Target, a bacterial PsbP C-terminal domain-containing protein: MRALILLIASAFALPWQAPEERPFHDPEGRYQLVLRDRWEPVTYQDGAGNTVTDIVYGSSEEGLLRIRQFKVEPGISPRAFIEREEEVSLRFRPGYLRGAIESFGGVYPESVVFNFEFTRRGQKKVARYYVFKTDETTIYLLQFEGRPNVIRSTRNRLDLIARSFRARS

Starting nanobody, numbered sequentially along the chain: QVQLAESGGGLVQPGGSLRLSCSASGGFSSMFLAGWYRQAPGKQRELVASIILAFDGETNYADSVKGRFTISRDNVEKRVYLEMNNLKPEDTAVYYCNALKRNVHYWGQGTQVTVSS

This is the structural model for those sequences.
């Protein structure tokens, strides 16, 4: 008698190892987004004992995502904002090589994505920054930085993460 | 499996200096963060200093050690250091090396620092 035991078939319905969509909520309640691939949060303490959360690719130096909120003057565009950041800060990074600033479609008007290269401890790094103006005085910067094979090779997945970004209240 | 080993502890007089060293099996190149904690008898373990090994190398210090202690790494990421200057009796504790990889903290066995005349 061959009673087919489908216990394995129900276990087959369990998620295998593939990373799925994982909602991420800012611990301070300012934003949310959906993580994909090997992007995962890590938590640690700063010098004052506060809990800090960063988002890393595979928990190594392969990739880092930081989300920063800026208060800005009314009327500044996302493009003007990132051009100012480049002029006063980013271009001084060792090995800086400017890439493109491109329009990035989505929920927030005039959003842009900025690509550039830099060197850290003798290694080439790639940056892909998403710039969202979420109201008249608030810009969010999604800073992806890492190895070329993480940032360039997974560009479509980074774009999906960025399109999922929502500022809250 | 990550194994951490501390060295450099000892007895010093107030105002003295020590340099702690931590090595990791396989080095620190795969770690997100390394740091130093300390625990005095009867007290909870507290963060002393940390360095984010990923990108930019940000450092954090407890207020009680700012300006006196410096965390650093060697240029081949085999070791992490804590340089302790102007030591005070209140710095007497067991000092533990800490490393963070994939949201898991790893700890050394600790090295005693005693500041006493």
């Amino acid at each position: 008698m061959r009673a087919l035991i489908l216990l394995i078939a129900s276990a087959f319905a369990l998620p295998w190892q593939a990373p799925e969509e994982r909602p991420f909520h800012d611990p301070e309640g300012r934003y949310q987004l959906v993580l994909r691939d090997r992007w995962e949060p890590v938590t640690y303490q700063d010098g004052a004992g506060n809990t800090v959360t960063d988002i890393v690719y595979g928990s190594s130096e392969e990739g880092l995502l930081r989300i920063r909120q800026f208060k800005v003057e009314p009327g500044i565009s996302p493009r003007a904002f990132i051009e100012r950041e480049e002029e006063v800060s980013l271009r001084f990074r060792p090995g800086y090589l400017r890439g493109a600033i491109e329009s990035f479609g989505g929920v927030y008007p005039e959003s842009v994505v900025f690509n550039f290269e830099f060197t850290r401890r003798g290694q080439k790094k790639v940056a892909r920054y998403y710039v969202f103006k979420t109201d008249e005085t608030t810009i969010y910067l999604l800073q992806f930085e890492g190895r070329p094979n993480v940032i360039r090779s997974t560009r479509n997945r980074l774009d999906l993460i960025a399109r999922s970004f929502r500022a809250r209240s | 499996q990550v194994q951490l080993a501390e060295s450099g502890g000892g007895l010093v007089q107030p105002g003295g200096s020590l340099r702690l060293s931590c090595s990791a099996s396989g080095g620190f190149s795969s770690m997100f963060l390394a740091g130093w904690y300390r625990q005095a008898p009867g007290k909870q373990r507290e963060l002393v200093a940390s360095i984010i090994l990923a990108f930019d190398g940000e450092t954090n210090y407890a207020d009680s050690v700012k300006g006196r202690f410096t965390i650093s790494r060697d240029n081949v990421e085999k070791r992490v250091y804590l340089e302790m200057n102007n030591l005070k009796p209140e710095d007497t504790a067991v000092y533990y090396c800490n490393a963070l990889k994939r949201n898991v903290h790893y700890w050394g066995q600790g090295t005693q620092v005693t500041v006493s005349s």

The site combines target strand residues, including Val42, Tyr44, Asp54, Val56, Leu64, Arg66 and Arg120, with loop residues such as Ser60 and Arg121. All structures and outcomes here are computed, and none is measured. Each step mutates the parent, the best design so far. Mutated residues belong to the binder, and the residues they touch belong to the target.

## Step 1

Q: Asp56 in CDR2 grazes Arg120. What does p.Asp56Ala do?

A: The variant is a poorer predicted binder, with no reliable pose. An acid probably suits this arginine-rich edge.

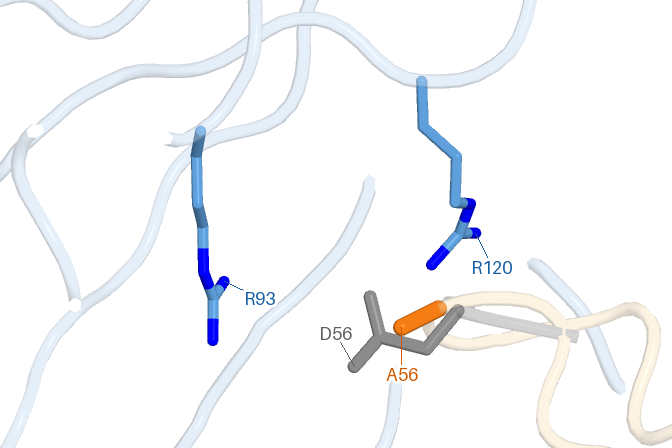
The p.Asp56Ala mutation with target Arg93 and Arg120; close-ups show old side chains in gray, new ones in orange and target residues in blue. Throughout, dashed lines are the polar contacts of just the one model drawn; the description keeps to bonds found in a majority of the models.

## Step 2

Q: Arg102 in CDR3 rests on Ser59, near the like-charged Arg38. How does p.Arg102Leu fare?

A: It is strongly disfavored by the calculation. No dependable pose emerges, so removing the charge repulsion is evidently not enough.

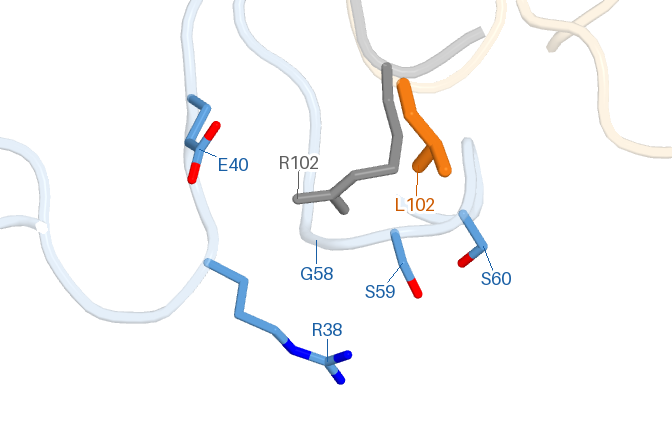
The p.Arg102Leu mutation near target Arg38, Glu40 and Ser59.

## Step 3

Q: Leu100 in CDR3 brushes Thr43 and Tyr44, while Arg102 lies against Ser59. What follows from p.Leu100Val/p.Arg102Pro?

A: The pair outperforms in silico and becomes the parent. Val100 skims Val42 and Thr43, and Pro102 packs against Glu40 and Val56, although binder Asn103 loses its contacts with Val42 and Thr43. Proline may stiffen the loop usefully, but neither mutation is tested alone.

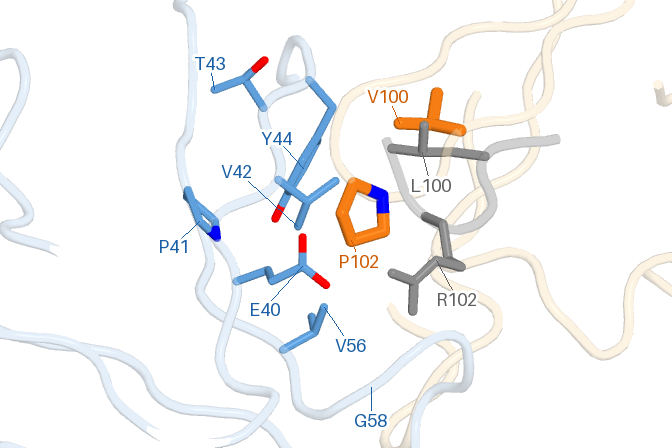
The p.Leu100Val/p.Arg102Pro mutations with target Glu40, Val42, Thr43 and Val56.

## Step 4

Q: Ile52 in CDR2 leans on Tyr44, Val100 skims Val42 and Thr43, and Pro102 meets Glu40 and Val56. What about p.Ile52Val/p.Val100Pro/p.Pro102Ser?

A: This is a much poorer predicted binder, with an uncertain pose. Reduced packing or an altered CDR3 backbone could be responsible.

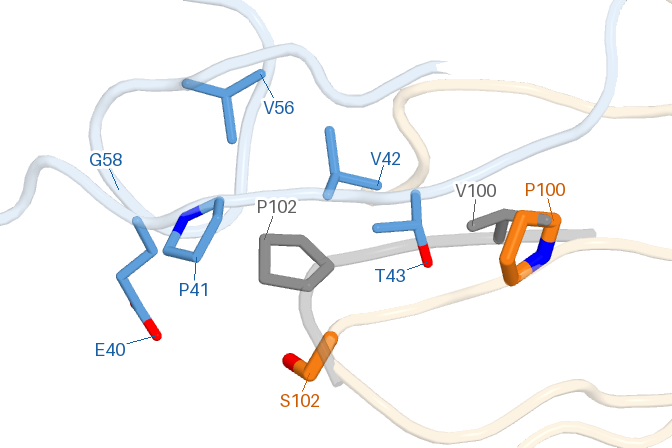
The p.Val100Pro/p.Pro102Ser mutations, laid onto the parent's pose, near target Glu40, Val42 and Thr43.

## Step 5

Q: Pro102 sits against Glu40 and Val56. How does p.Pro102Val compare?

A: It underperforms badly in silico. Val102 keeps Glu40 but loses Val56, suggesting that similar size cannot replace proline's ring.

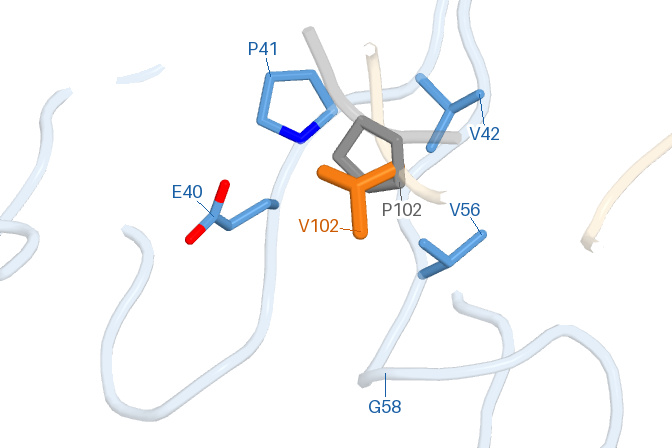
The p.Pro102Val mutation with target Glu40 and Val56.

## Step 6

Q: Phe55 in CDR2 packs against Leu64 and Arg120, with a backbone hydrogen bond to the latter. What does p.Phe55Trp do?

A: The prediction is essentially unchanged, and the parent stays. Trp55 keeps Leu64 and exchanges Arg120 for Gly63, Glu145 and Gly146, apparently an even trade.

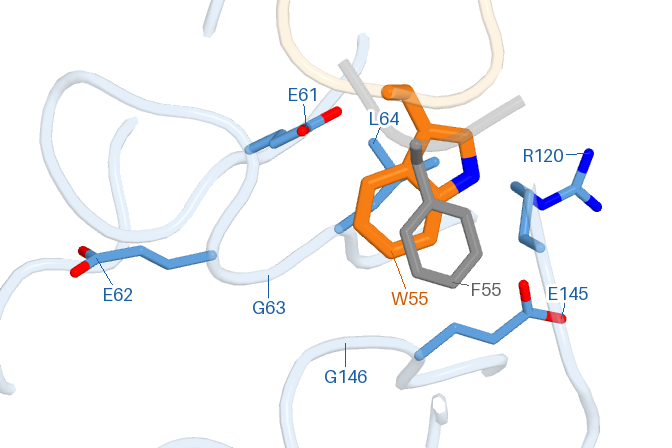
The p.Phe55Trp mutation among target Leu64, Arg120 and Glu145.

## Step 7

Q: Phe32 in CDR1 covers Val42, Tyr44, Asp54 and Val56. In CDR2, Ser50 grazes Gln45 and Ile52 meets Tyr44. How does p.Phe32Ser/p.Ser50Asn/p.Ile52Met fare?

A: The calculation strongly disfavors it. Asn50 hydrogen-bonds to the Gln45 backbone and Met52 reaches Tyr44 and Asp54, but Ser32 retains only Val42, and binder Pro102 loses Val56. Uncovering the hydrophobic patch plausibly outweighs the gains.

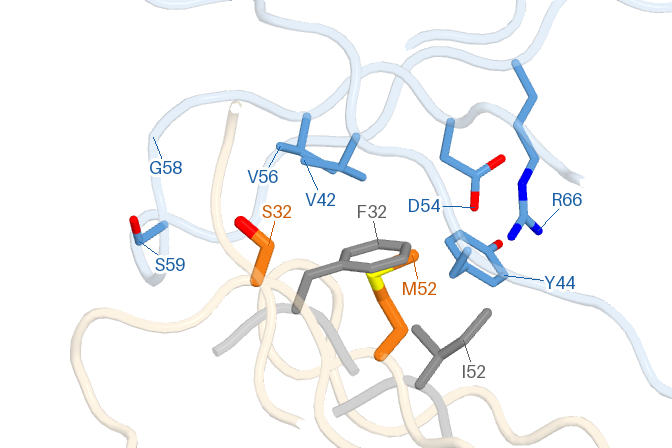
The p.Phe32Ser/p.Ile52Met mutations with target Val42, Tyr44, Asp54 and Val56.

## Step 8

Q: Phe32 covers the patch around Val42, and Phe55 contacts Leu64 and Arg120. What results from p.Phe32Leu/p.Phe55Tyr?

A: Predicted binding is far poorer, and no convincing pose is found. Leucine may cover the patch less well than a ring, though Tyr55 could also contribute.

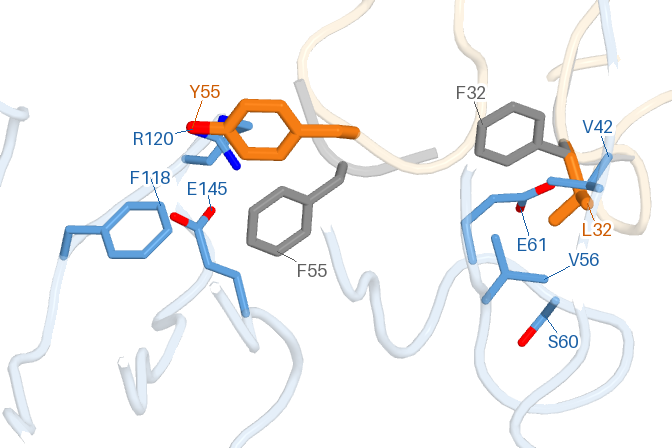
The p.Phe32Leu/p.Phe55Tyr mutations, laid onto the parent's pose, near target Val42, Val56 and Arg120.

## Step 9

Q: Phe32 and Phe55 have those same partners, and His105 in CDR3 hydrogen-bonds to the Thr43 backbone. What about p.Phe32Tyr/p.Phe55His/p.His105Leu?

A: It performs about equally in silico, so the parent stays. Tyr32 loses Tyr44 but gains Ser60, Leu64 and a hydrogen bond to Asp54. His55 preserves the old contacts and adds Glu145, while Leu105 has no stable partner. Keeping rings at 32 and 55 may preserve the fit.

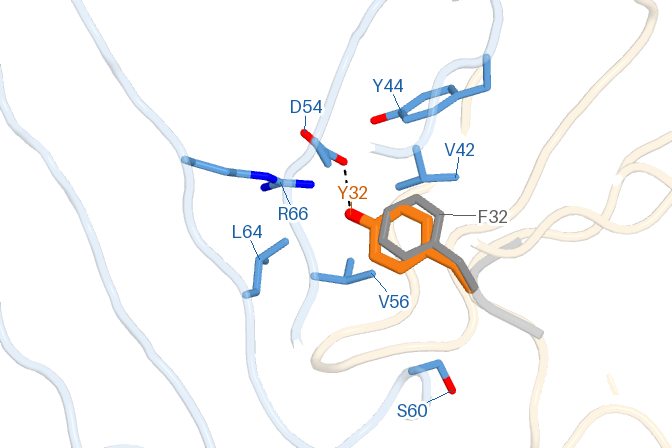
The p.Phe32Tyr mutation with target Val42, Asp54, Ser60 and Leu64.

## Step 10

Q: Ser30 in CDR1 lightly touches Ser59. What does p.Ser30Gln do?

A: The calculation is indifferent, and the parent is kept. Gln30 makes a backbone hydrogen bond to Ser59, perhaps offset by the lost salt bridge between binder Glu77 and target Arg121.

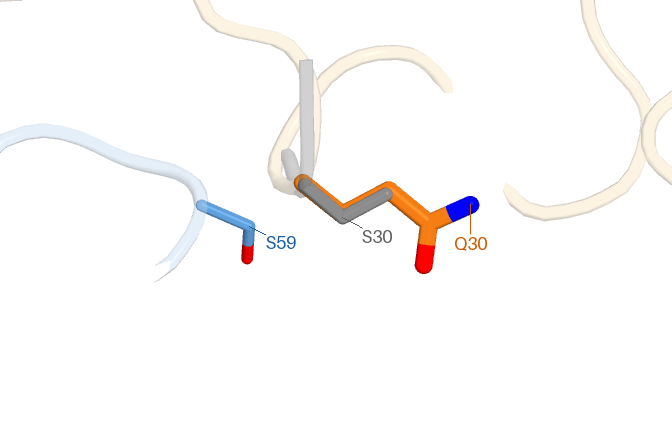
The p.Ser30Gln mutation beside target Ser59.

## Step 11

Q: Ile52 rests on Tyr44, Leu53 in CDR2 brushes Glu61, and Val100 skims Val42 and Thr43. How does p.Ile52Val/p.Leu53Pro/p.Val100Ile compare?

A: It underperforms by a wide margin in silico, without a trustworthy pose. Proline might distort CDR2, or the shorter Val52 might support Tyr44 less well.

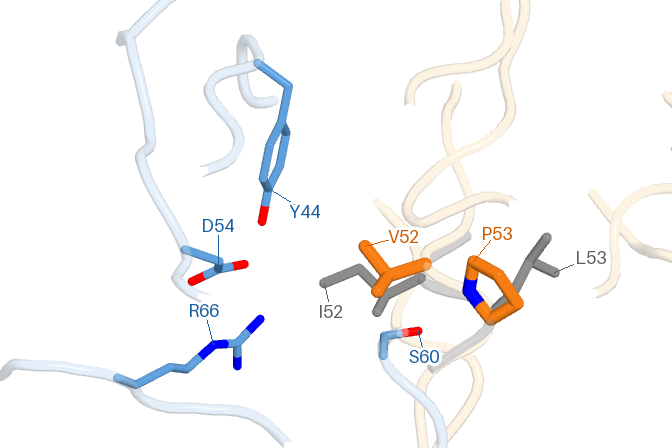
The p.Ile52Val/p.Leu53Pro mutations near target Tyr44 and Ser60.

## Step 12

Q: Pro102 contacts Glu40 and Val56. What follows from p.Pro102Leu?

A: The variant is a far poorer predicted binder and cannot be placed reliably. Together with the valine result, this suggests that proline offers shape or rigidity beyond hydrophobicity.

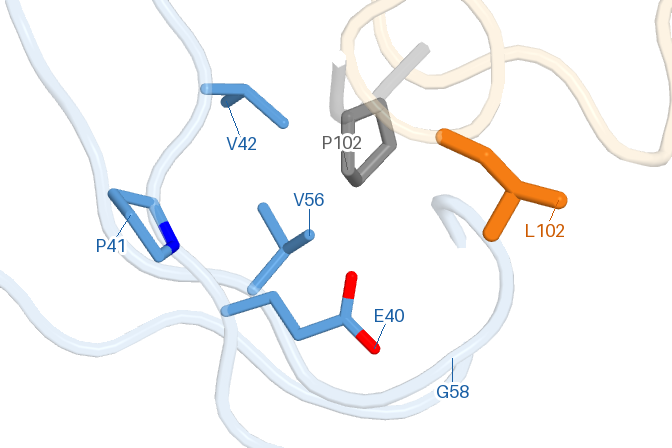
The p.Pro102Leu mutation near target Glu40, Val42 and Val56.

## Step 13

Q: Leu53 only just reaches Glu61. How does p.Leu53Tyr fare?

A: It is favored by the calculation and becomes the parent. Tyr53 has no consistent target contact in this model, so its contacts do not explain the gain.

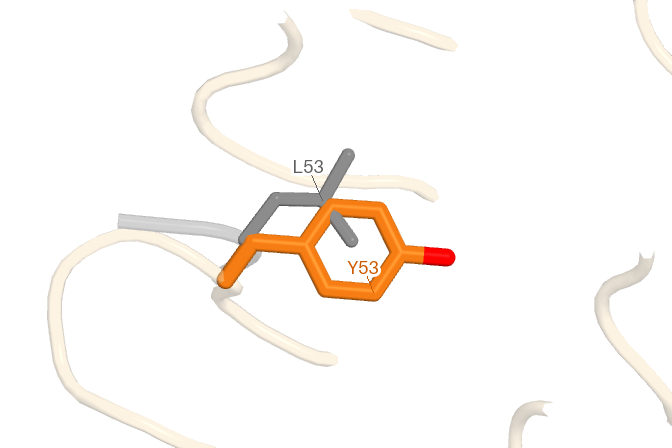
The p.Leu53Tyr mutation, with no target residue close enough to draw.

## Step 14

Q: Ser30 and Met31 in CDR1 graze Ser59, and Asp56 now packs against Arg120. What about p.Ser30His/p.Met31Arg/p.Asp56Val?

A: The calculation heavily disfavors it, leaving the pose unresolved. Losing the acid is a likely contributor, as in step 1, though the CDR1 mutations may matter too.

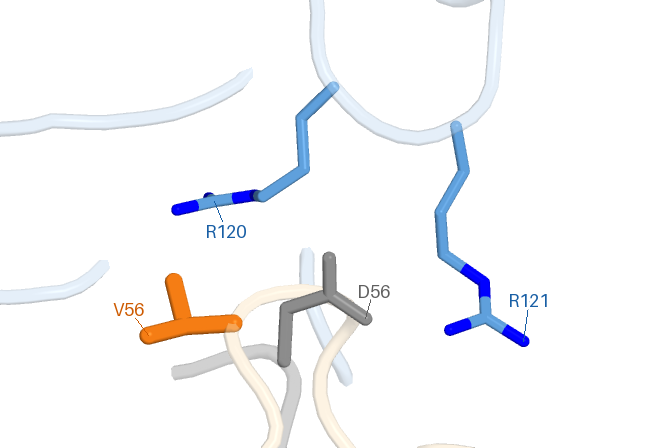
The p.Asp56Val mutation, laid onto the parent's pose, near target Arg120 and Arg121.

## Step 15

Q: Met31 brushes Ser59, and Ala54 in CDR2 sits against Leu64. What does p.Met31Asp/p.Ala54Ser do?

A: It falls far behind in silico, with no reliable pose. Serine may suit Leu64 poorly, but the new charge at 31 is another possible cause.

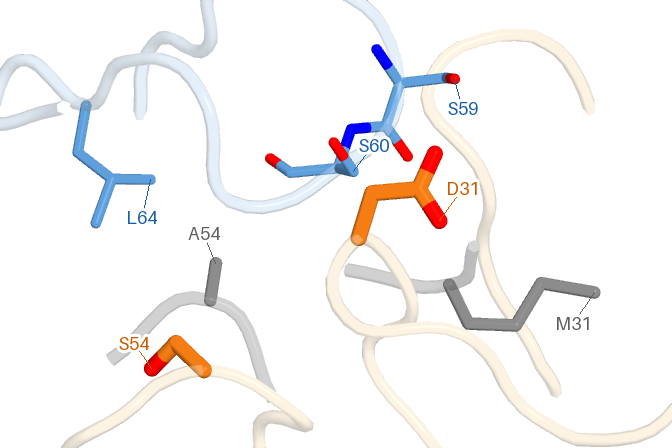
The p.Met31Asp/p.Ala54Ser mutations, laid onto the parent's pose, near target Ser59 and Leu64.

## Step 16

Q: Phe55 now contacts Asp54, Leu64 and Arg66, Asp56 meets Arg120, and Val100 skims Val42 and Thr43. How does p.Phe55Asp/p.Asp56Tyr/p.Val100Glu compare?

A: It is a much poorer predicted binder whose placement is uncertain. Acids replace two nonpolar residues while the acid beside Arg120 disappears, and any of these could hurt.

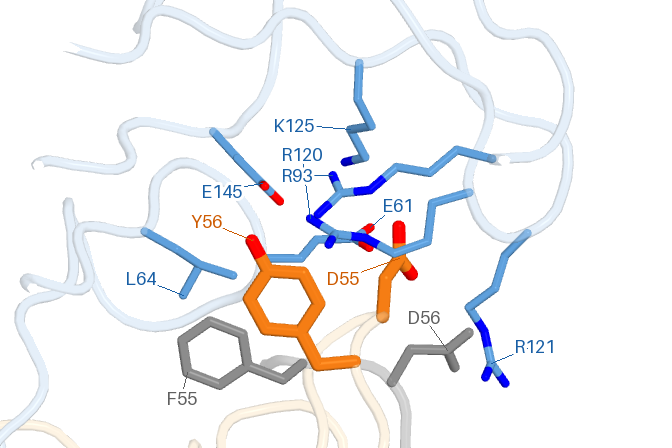
The p.Phe55Asp/p.Asp56Tyr mutations, laid onto the parent's pose, near target Leu64, Arg120 and Arg121.

## Step 17

Q: Phe32 covers Val42, Tyr44, Asp54 and Val56, Ser50 grazes Gln45, and Asp56 meets Arg120. What results from p.Phe32Met/p.Ser50Leu/p.Asp56Tyr?

A: It is strongly disfavored by the calculation, and no dependable pose appears. Losing both the ring and the acid fits earlier setbacks, although the effects cannot be separated.

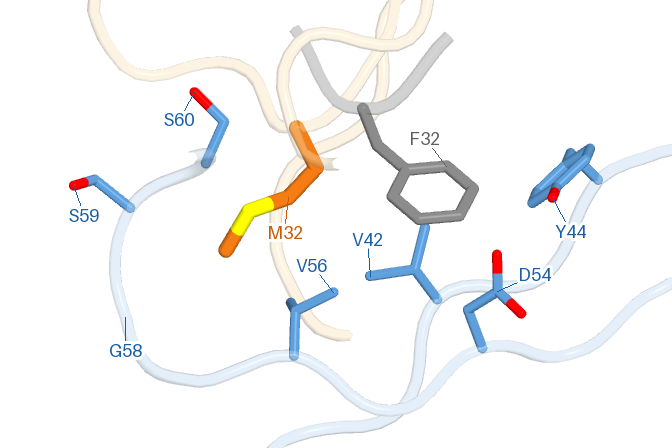
The p.Phe32Met mutation near target Val42, Tyr44 and Val56.

## Step 18

Q: Ser29 in CDR1 has no stable partner, Ile52 leans on Tyr44, and His105 hydrogen-bonds to the Thr43 backbone. How does p.Ser29Arg/p.Ile52Leu/p.His105Asn fare?

A: It outperforms in silico and becomes the parent. Leu52 still packs against Tyr44, while Arg29 and Asn105 make no lasting target contact. Leucine may fit better, but the contacts single out no cause.

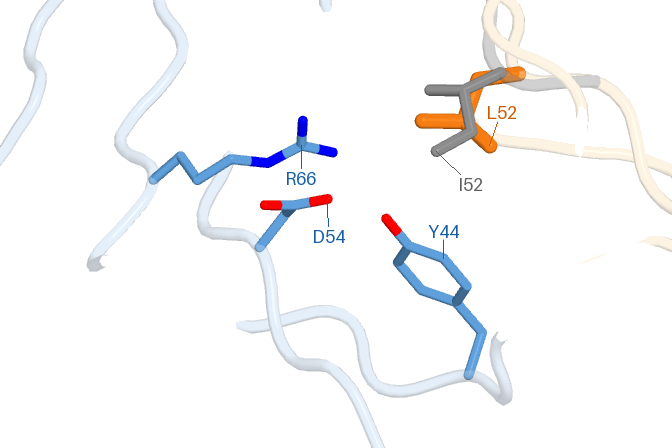
The p.Ile52Leu mutation with target Tyr44, Asp54 and Arg66.

## The resulting design

The best design overall carries p.Ser29Arg/p.Ile52Leu/p.Leu53Tyr/p.Leu100Val/p.Arg102Pro/p.His105Asn: QVQLAESGGGLVQPGGSLRLSCSASGGFRSMFLAGWYRQAPGKQRELVASILYAFDGETNYADSVKGRFTISRDNVEKRVYLEMNNLKPEDTAVYYCNAVKPNVNYWGQGTQVTVSS

It is a far better predicted binder than the starting nanobody, with a moderately confident interface. In this model, binder Tyr53 makes a backbone hydrogen bond to target Ser60, and binder Asn103 hydrogen-bonds to target Glu40.

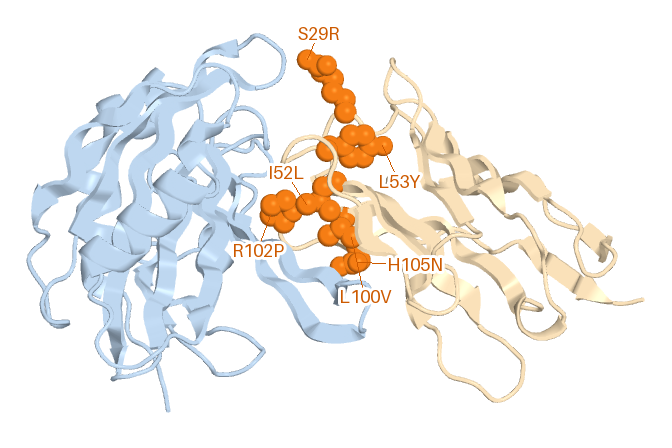
The final complex, with the target pale blue, the binder pale orange and side chains differing from the start as orange spheres.

## What this target wants

The predictions favor an aromatic ring at binder position 32 over the target's Val42, Tyr44 and Val56, with binder Leu33 and Leu52 also against Tyr44. Binder Ala54 and a ring at 55 cover target Leu64; tryptophan at 55 is tolerated, as is histidine in one combination. Tyrosine is preferred to leucine at 53, for unclear reasons.

Acids suit the target's arginines: in the final model, binder Asp56 forms salt bridges with Arg120 and Arg121, and binder Glu58 with Arg66. In CDR3, the predictions favor Pro102, which ends up against target Glu40 and Val42.

The clearest things to avoid are replacing Pro102 with valine or leucine and removing the acid at 56. Nonaromatic residues at 32 or 55 and valine at 52 also look unfavorable, though they appear only alongside other mutations.